Target, acetylglutamate kinase from Bacillaceae (possibly one domain of it): MGNLLKPYYGNKIAAKFSSLIREHLVIAAEIVKAAKAGNQKAVAALERKWYANGEEIAEFLNRINPFIPLNEFREMFFEHLALTTKEAVFILQGDFKSSIAVFDKIELEALQMADTITNGIMEQFPKKFHI

Starting binder, a minibinder of 68 residues: MLSYQQLRLLIAIFFLAMHLFFLEQMAKAIEDDDDDDDEDDEILEEVFDAIDRTRSKMPEYYKEFKSN

In silico complex, binder last:
């Protein structure tokens, strides 16, 4: 993702975004480890951290590109996190039909977020899309 | 120089790769459990199925990427 932003925003902004994404993945791995250990207090704390990181990502994108709406992207990203949790919970509960249905929504959210970001970049840099 | 659709598809692949990472962490956590529980075997199989579902979208998006 940082390499995708680099042509539009330069190395410094791309590196900051990559740092936020790296933090996101570290927290996700920590959530899985805490859940395996049965540590519900740790899971709750890590989930709060996960959503705070998600807010920071949404705020960062809106700060560099005002055509990426903060409230709309935050809601999509938070729903993506919630759907990821639902898929995991359904799998662990043995409700595999529900987990498969959640994956369809996860893909849709990924495409919607990609559309929102791409549209914002095109609106900010329309000249780069005419060639 | 990426077209609108090409950039959109690469960003979608990025979000699915993040999801794939999460599922792979789940699989590792279940596999590392020394408890030989039959329920864990079924759960692990479904995690691998979810990984395969997620991974299978990337060739579909790549095909669409090439046609744009």
């Amino acid at each position: 993702m940082g390499n995708l932003l680099k042509p539009y925003y330069g190395n410094k902004i791309a590196a900051k975004f990559s740092s936020l994404i790296r933090e996101h993945l570290v927290i996700a791995a920590e959530i899985v480890k805490a859940a395996k250990a049965g540590n519900q207090k740790a899971v709750a704390a890590l989930e709060r951290k996960w959503y705070a990181n998600g807010e920071e990502i949404a705020e960062f994108l809106n700060r560099i590109n005002p055509f990426i709406p903060l409230n709309e992207f935050r809601e999509m990203f938070f729903e993506h996190l919630a759907l990821t949790t639902k898929e995991a919970v359904f799998i662990l509960q043995g409700d595999f039909k529900s987990s498969i249905a959640v994956f369809d929504k996860i893909e849709l959210e990924a495409l919607q977020m990609a559309d929102t970001i791409t549209n914002g970049i095109m609106e900010q840099f329309p000249k780069k899309f005419h060639i | 120089m990426l077209s609108y659709q090409q950039l959109r598809l690469l960003i979608a692949i990025f979000f699915l790769a993040m999801h794939l990472f999460f599922l792979e962490q789940m699989a590792k956590a279940i596999e590392d459990d020394d408890d030989d529980d039959d329920e864990d075997d079924e759960i692990l199989e479904e995690v691998f199925d979810a990984i395969d579902r997620t991974r299978s979208k990337m060739p579909e998006y790549y095909k669409e990427f090439k046609s744009n």

The binder meets a mostly helical surface of the target. Much of it is nonpolar: L4, F17, I21, L25, V32, F77, A88, L92, F103, A110, I117 and M122 all belong to it. Charged residues are scattered among them, including K36, E87, E107, D115 and K128. Two contacted residues, M1 and F129, lie in loops.

In the starting model, the binder's long helix 1 supplies most of the contacts. F15, M18 and F22 meet nonpolar target residues, while R8 pairs with D115. Helix 2 adds a second strip, where K57 pairs with E107.

The structures here are computed, and so is the direction of every binding change; no measurement has confirmed either. Each step below starts from the current lead, the best design so far, which at first is the starting binder.

### Step 1: Y4->Q

Y4 sits near the start of helix 1. What happens if its aromatic ring gives way to a polar, uncharged side chain, Y4->Q?

The replacement is predicted to be neutral, and the starting binder remains the current lead. Y4 touches T118, N119, M122 and F129 of the target, whereas Q4 keeps only M122. Losing those contacts costs little in the prediction, perhaps because this position does not depend on an aromatic ring.

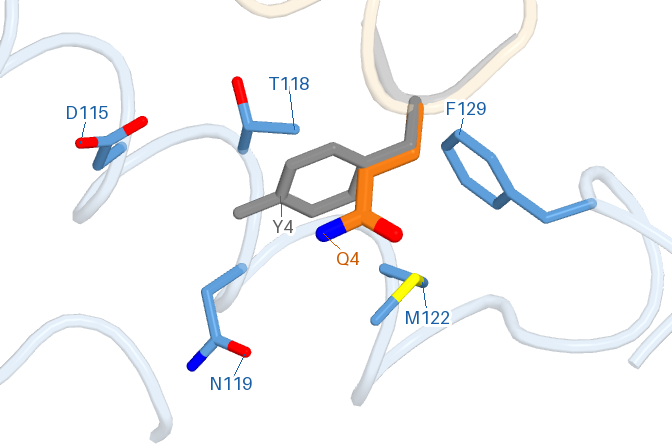
Close-up of Y4->Q with target residues D115, T118, N119, M122 and F129; the old side chain is gray, the new one orange and the target blue. Dashes in these pictures mark polar contacts in a single prediction; the description keeps to bonds found in a majority of the models.

### Step 2: L7->V with E42->N

One turn along helix 1, L7 faces the target, while E42 lies in helix 2 at the edge of the site. How does the pair L7->V and E42->N fare?

Predicted binding is essentially unchanged, so the lead stays. L7 rests against target residues Y8, T118, I121 and F129. V7 holds T118 and F129, gives up Y8 and I121, and picks up L4. Position 42 has only a marginal contact with F96 either way. Valine is smaller than leucine but still nonpolar, which probably helps it fit here.

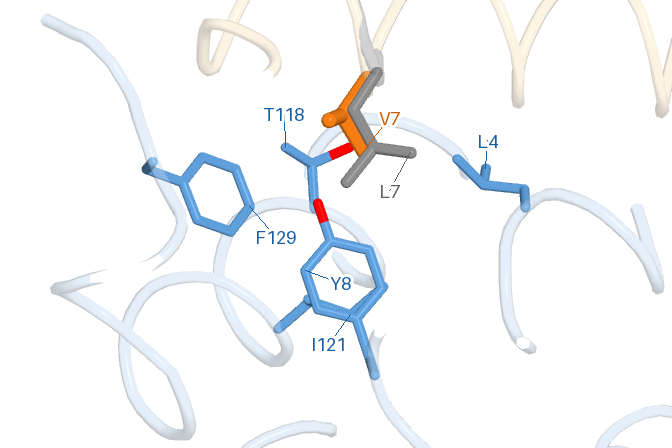
Close-up of L7->V with target residues L4, Y8, T118, I121 and F129.

### Step 3: M1->A

The binder's own M1 lies in the loop before helix 1. Does trimming it, M1->A, matter?

The replacement is predicted to be neutral, and the lead does not change. The binder's M1 has no steady contact to lose, and A1 only grazes K128 and H130 of the target. Elsewhere, F15 gains a contact with F73, but that brings no predicted benefit.

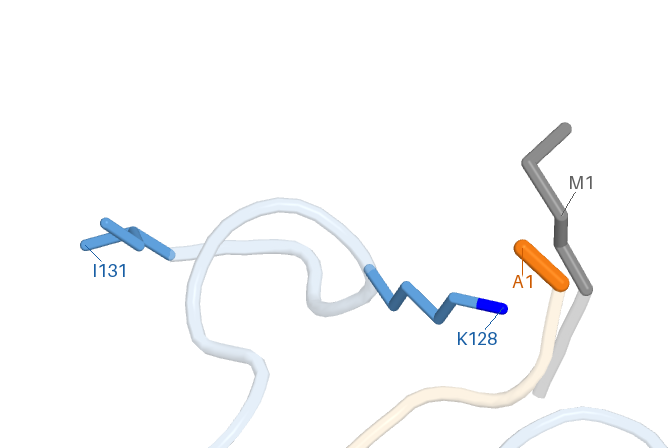
Close-up of M1->A on the binder with target residues K128 and I131.

### Step 4: I43->L with R53->L

Both residues belong to helix 2: I43 faces L92 of the target, and R53 lies farther along, by I100 and F103. What do two leucines do here, I43->L and R53->L?

Together they are predicted to destabilize the complex, and the lead is kept. L43 still meets L92, but L53 reaches only F103 and loses I100. E46, which is not replaced, also loses I91. One plausible reason is that leucine is shorter than arginine and covers less of the target at position 53. The pair was tried together, so the blame cannot be assigned with certainty.

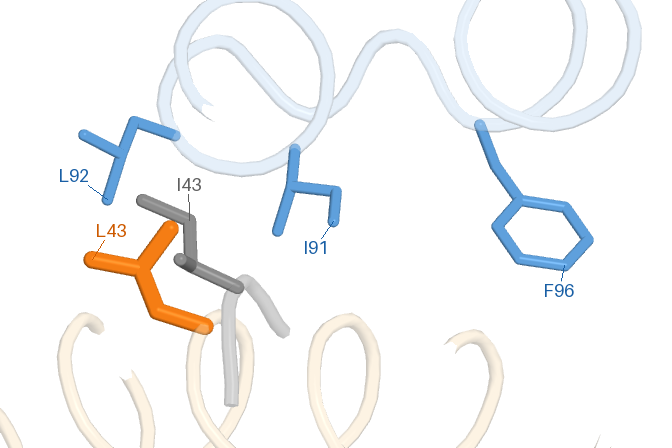
Close-up of I43->L with target residues I91, L92 and F96.

### Step 5: M18->R with E42->P

M18 is in the middle of helix 1, surrounded by target residues I21, H24, L25 and F77. Can a long, charged side chain take its place, in M18->R combined with E42->P?

Predicted affinity is neither higher nor lower, and the lead stands. R18 gives up the contacts with I21 and L25 but keeps F77, and it hydrogen-bonds to H24 and H80. In helix 2, I43 gains I91 and F96. The new polar contacts may offset the lost nonpolar ones, though the second replacement clouds the comparison.

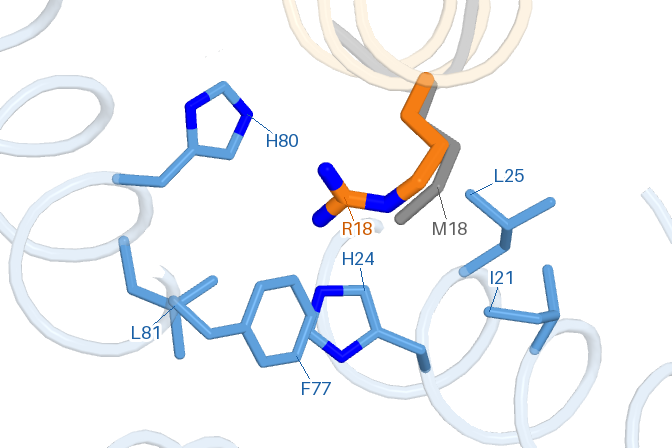
Close-up of M18->R with target residues I21, H24, L25, F77, H80 and L81.

### Step 6: Y4->A

Back at position 4, what if almost the whole side chain goes, Y4->A?

Again the replacement is predicted to be neutral, and the lead remains the starting binder. A4 keeps contacts with M122 and F129 but loses T118 and N119. Like glutamine before it, alanine suggests that a large side chain is not essential here.

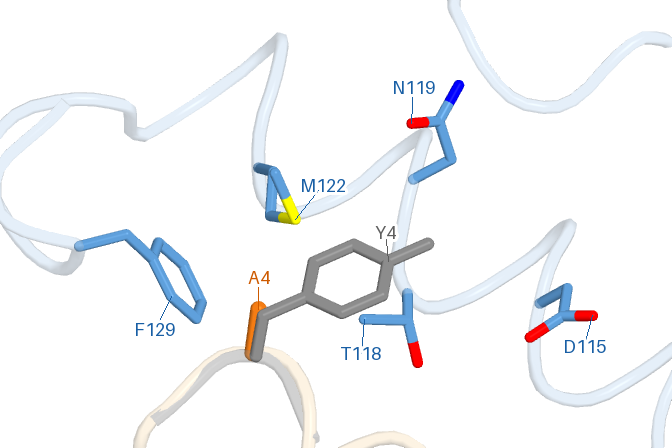
Close-up of Y4->A with target residues D115, T118, N119, M122 and F129.

### Step 7: F14->M

F14 sits on helix 1 against M1 and I21 of the target. What follows when the aromatic ring is exchanged for a flexible, nonpolar chain, F14->M?

Predicted binding is stronger, and the design carrying M14 becomes the current lead. M14 keeps the target's M1 and exchanges I21 for F17. Nearby, F15 gains F73 while I11 loses the target's M1. Methionine's flexibility may let it settle better among these nonpolar residues, although the number of contacts at position 14 does not itself explain the gain.

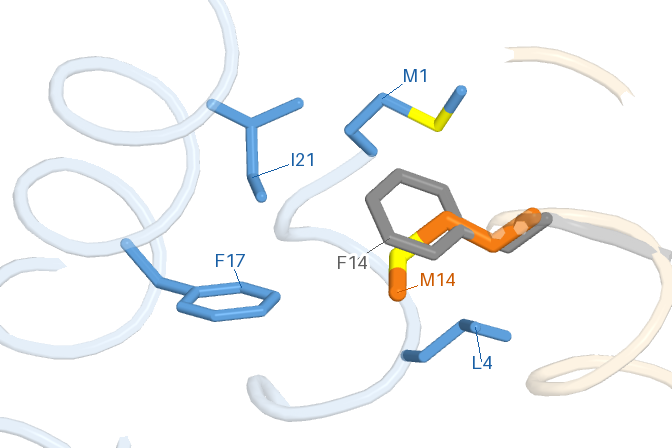
Close-up of F14->M with target residues M1, L4, F17 and I21.

### Step 8: M14->I with H19->T

The lead now has M14, and farther along helix 1, H19 hydrogen-bonds to T84 and E87 while touching I106. What happens with M14->I and H19->T together?

The pair is predicted to destabilize the complex by a large margin, so M14 and H19 stay. I14 keeps the target's M1 but trades F17 for L4. T19 still touches I106, yet it loses T84 and E87 and bonds to H80 instead. Threonine is smaller than histidine, which may be why it fails to hold those two partners. Some new contacts appear around A12 and F15, but they do not rescue the prediction, and the two replacements cannot be judged separately.

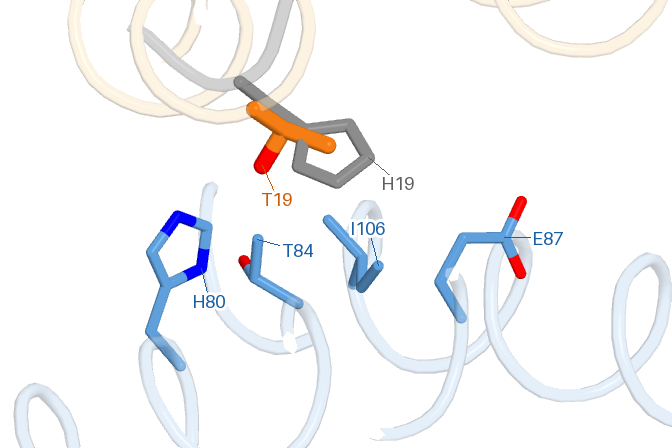
Close-up of H19->T with target residues H80, T84, E87 and I106.

### Step 9: M26->L

M26, late in helix 1, lies against A88 and L92. Is leucine an adequate stand-in, M26->L?

It is predicted to be neutral, and the lead is unchanged. L26 keeps A88 but no longer reaches L92. Away from the replacement, the binder's M1 touches K128 and D33 forms a salt bridge with K36. Since both side chains are nonpolar and similar in size, a small effect is unsurprising.

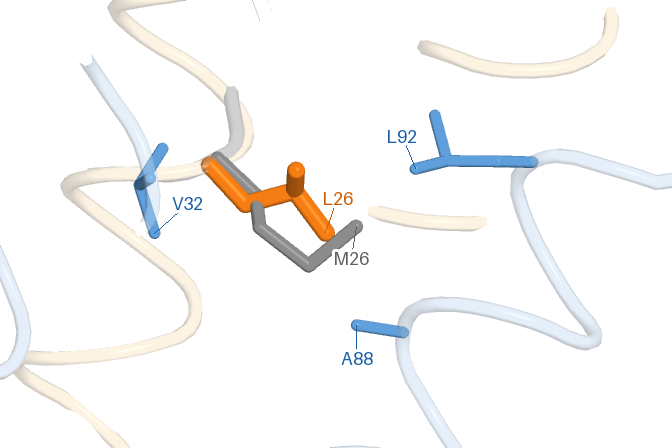
Close-up of M26->L with target residues V32, A88 and L92.

### Step 10: M1->H

The binder's first residue only brushes K128 in the current lead. Does an aromatic, polar side chain change that, M1->H?

The contact changes, but the predicted affinity does not, and the lead stays. H1 rests more firmly against K128. This end of the binder seems to contribute little, as the alanine tried earlier also suggests.

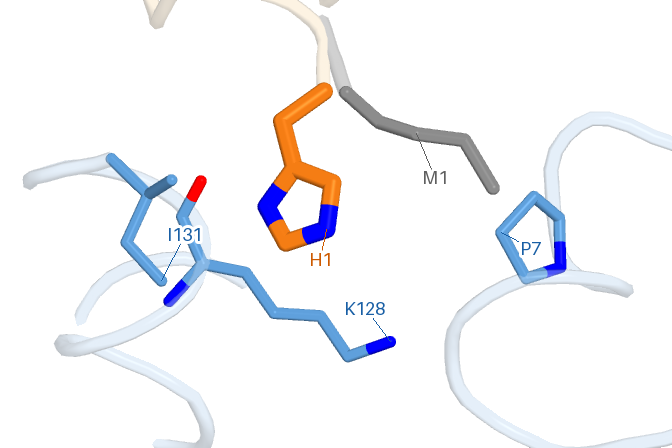
Close-up of M1->H on the binder with target residues P7, K128 and I131.

### Step 11: L16->I

L16 is in helix 1, facing A110 of the target. What if its nonpolar side chain is merely reshaped, L16->I?

The replacement is predicted to be neutral, leaving the lead in place. I16 keeps the contact with A110, and the binder's M1 gains one with K128. Leucine and isoleucine are equally large and both nonpolar, which likely explains the small effect.

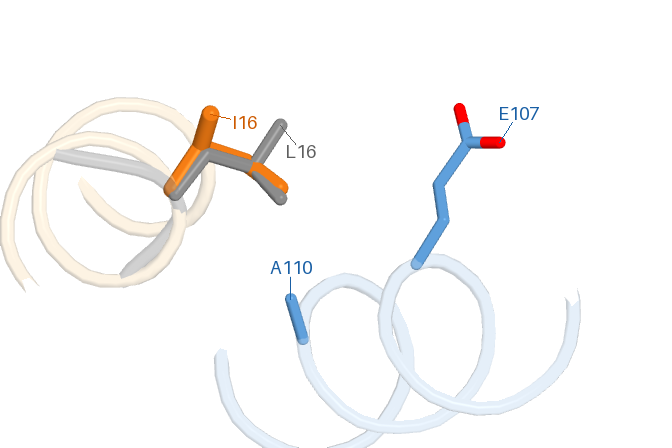
Close-up of L16->I with target residues E107 and A110.

### Step 12: R53->P with Y61->F

Two helix 2 residues change here. R53 touches I100 and F103; Y61 touches L111 and hydrogen-bonds to E107. How does the complex respond to R53->P and Y61->F?

Predicted binding is much weaker, and the lead is retained. The whole binder shifts on the target: P53 ends up by A82 and T85, and F61 by E47 and Y51. A29, I43 and E46 lose their contacts with K36, L92 and I91. Proline fits poorly inside a helix, which may contribute to the shift, but the pair does not show which replacement matters more.

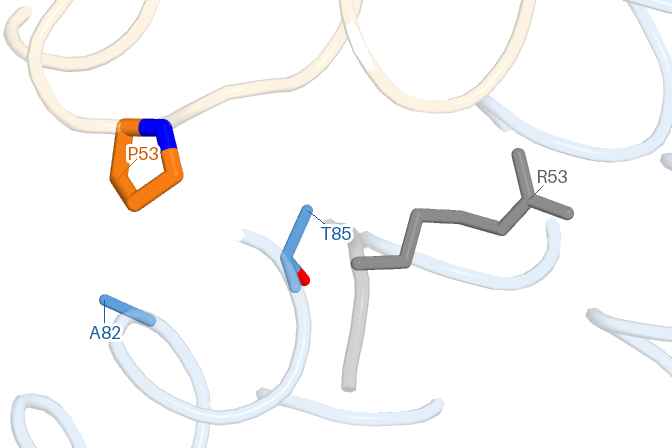
Close-up of R53->P, with the old binder laid onto the new pose, and target residues A82 and T85.

### Step 13: A29->R with R53->P

A29, near the end of helix 1, sits against K36. What becomes of the complex when A29->R is joined to R53->P?

The pair is predicted to be strongly deleterious, so the lead keeps A29 and R53. The binder shifts again. R29 touches V32 and K36, while P53 has no steady contact; I43 loses L92, and E46 loses I91 and F96. Arginine and K36 are both positively charged, so repulsion may add to the trouble. The proline is present too, and the effects cannot be separated.

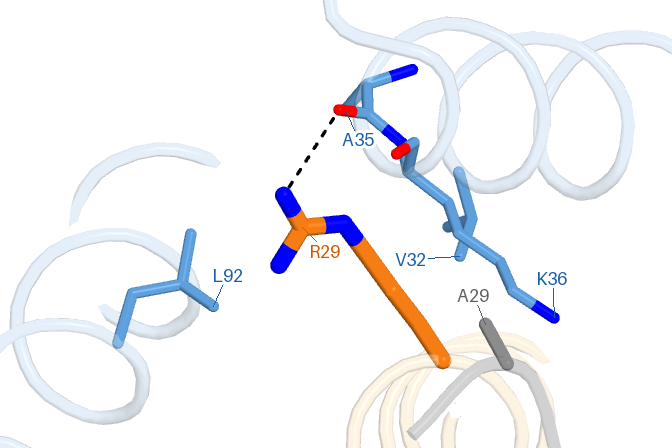
Close-up of A29->R with target residues V32, A35, K36 and L92.

### Step 14: E39->Q with Y61->F

E39 begins helix 2 without touching the target, while Y61 bonds to E107 near the helix's far end. What does the pair E39->Q and Y61->F do?

It is predicted to destabilize the complex, and the lead is unchanged. Q39 has no steady contact either. F61 still lies against L111 but loses the hydrogen bond to E107, because phenylalanine lacks tyrosine's hydroxyl group. That loss is the likeliest reason, though E39->Q is not ruled out as a contributor.

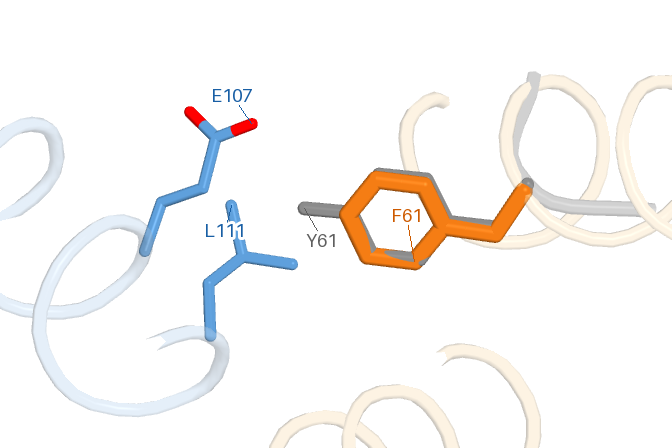
Close-up of Y61->F with target residues E107 and L111.

### Step 15: R8->K with T54->V

R8, on helix 1, pairs with D115, and T54, on helix 2, touches F103. Can both be exchanged for close relatives, R8->K and T54->V?

Predicted affinity is higher, and the design with K8, M14 and V54 becomes the current lead. The listed contacts do not explain the gain: K8 keeps A114, D115 and T118, including the salt bridge to D115 and its backbone's hydrogen bond to T118, and V54 still meets F103. Valine's nonpolar side chain may suit F103 better than threonine's, but neither replacement can claim the credit alone.

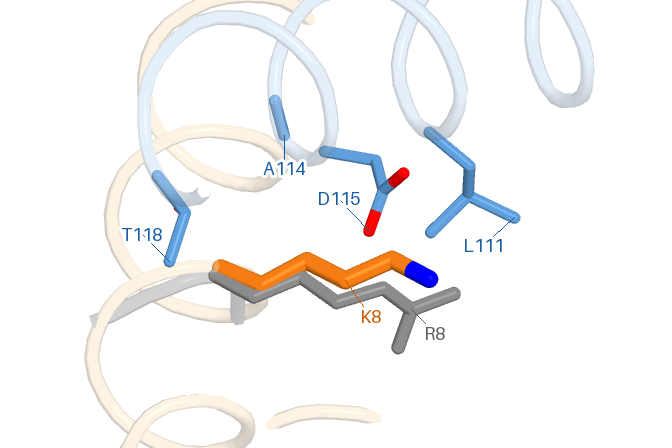
Close-up of R8->K with target residues L111, A114, D115 and T118.

### Step 16: M1->H

With the lead altered, does the same replacement at the binder's first position, M1->H, behave differently?

It is once more predicted to be neutral, and the lead holds. H1 now rests against H130 rather than K128. The change of partner fits a loosely held chain end that matters little to predicted binding.

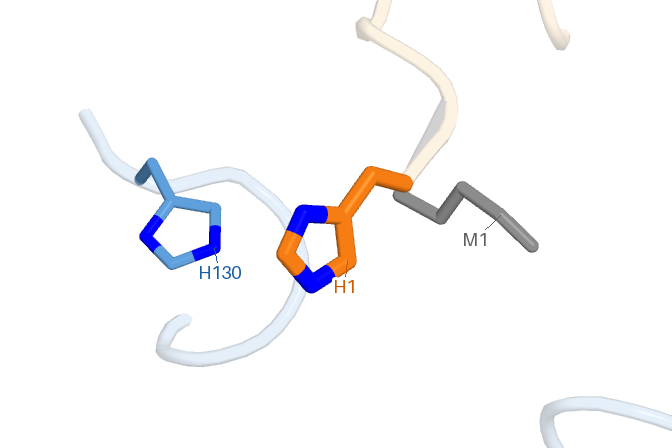
Close-up of M1->H on the binder, made in the newer lead, with target residue H130.

### Step 17: M26->L with E46->H

M26 returns, this time alongside E46, a helix 2 residue that touches I91 and F96. What is the effect of M26->L plus E46->H?

Predicted binding is about the same, and the lead is not replaced. L26 keeps A88 and exchanges L92 for V32. H46 keeps F96 but loses I91. The aromatic ring of histidine may suit F96 well enough to make up for the lost contact.

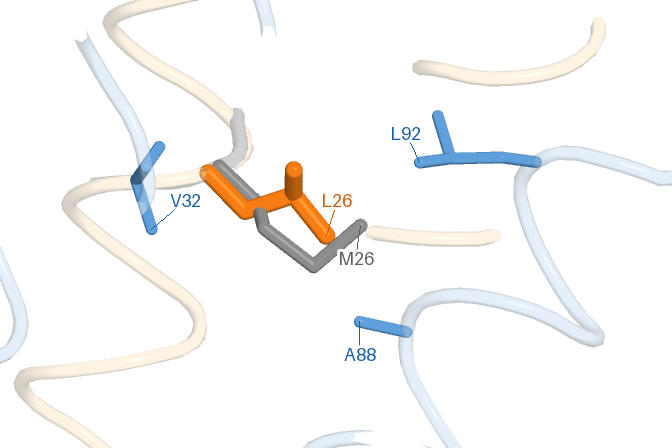
Close-up of M26->L, made together with E46->H, with target residues V32, A88 and L92.

### Step 18: D33->E

D33, in the loop between the helices, only skims K36. Does a longer side chain with the same charge help, D33->E?

The replacement is predicted to be neutral, so the lead remains as it is. E33 makes a fuller contact with K36, probably because it is longer, but this does not raise predicted affinity.

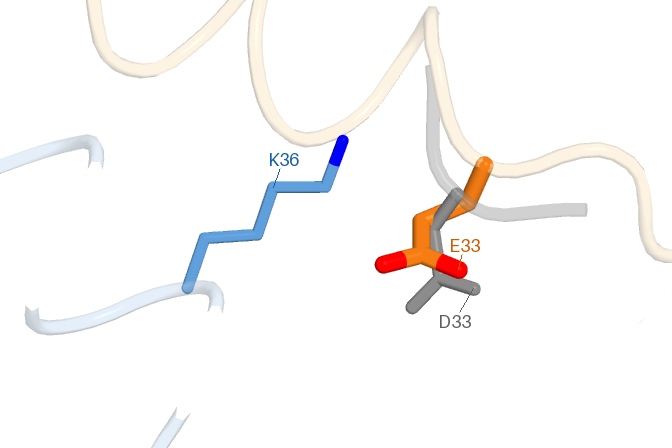
Close-up of D33->E with target residue K36.

### What this target wants from a binder

The overall best design is the lead from step 15, which differs from the starting binder by R8->K, F14->M and T54->V. Its predicted binding is stronger than the starting binder's.

Final binder: MLSYQQLKLLIAIMFLAMHLFFLEQMAKAIEDDDDDDDEDDEILEEVFDAIDRVRSKMPEYYKEFKSN

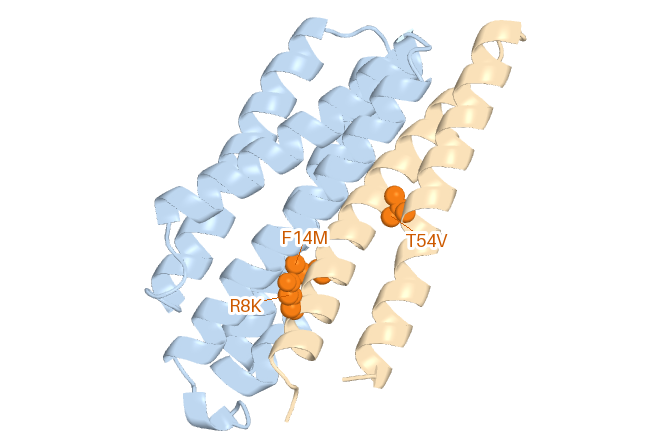
The whole final complex, with the target in pale blue, the binder in pale orange and the side chains that differ from the start as orange spheres.

The predictions favor a nonpolar face on helix 1. L7, F15, L16, M18, F22 and M26 all meet the target there, although F15 and F22 were never replaced, so their importance is inferred from contacts alone. Position 14 gives the clearest lesson: methionine is predicted to be better than phenylalanine. Isoleucine there was tried only alongside H19->T, so its own effect is unknown.

Charge and hydrogen bonding matter at particular places. Position 8 wants a positive side chain facing D115, and lysine or arginine can supply it. K57 pairs with E107 but was never tested. Keeping H19, which bonds to T84 and E87, and Y61, which bonds to E107, looks wise, though every replacement of either came with another. At position 54, a small side chain against F103 suffices, and valine belongs to the better design.

Some positions are forgiving. Y4, L16, M26, D33 and the binder's M1 all accept the single replacements tried, with no predicted gain or loss. L7->V and M18->R also appear tolerable, but only in pairs.

The main things to avoid are in helix 2 and at its neighbor, A29. All three designs that replace R53, once with leucine and twice with proline, are predicted to be worse, and both proline versions shift the binder. A positive charge at position 29, close to K36, is also a poor bet, though it was tried only with one of those prolines.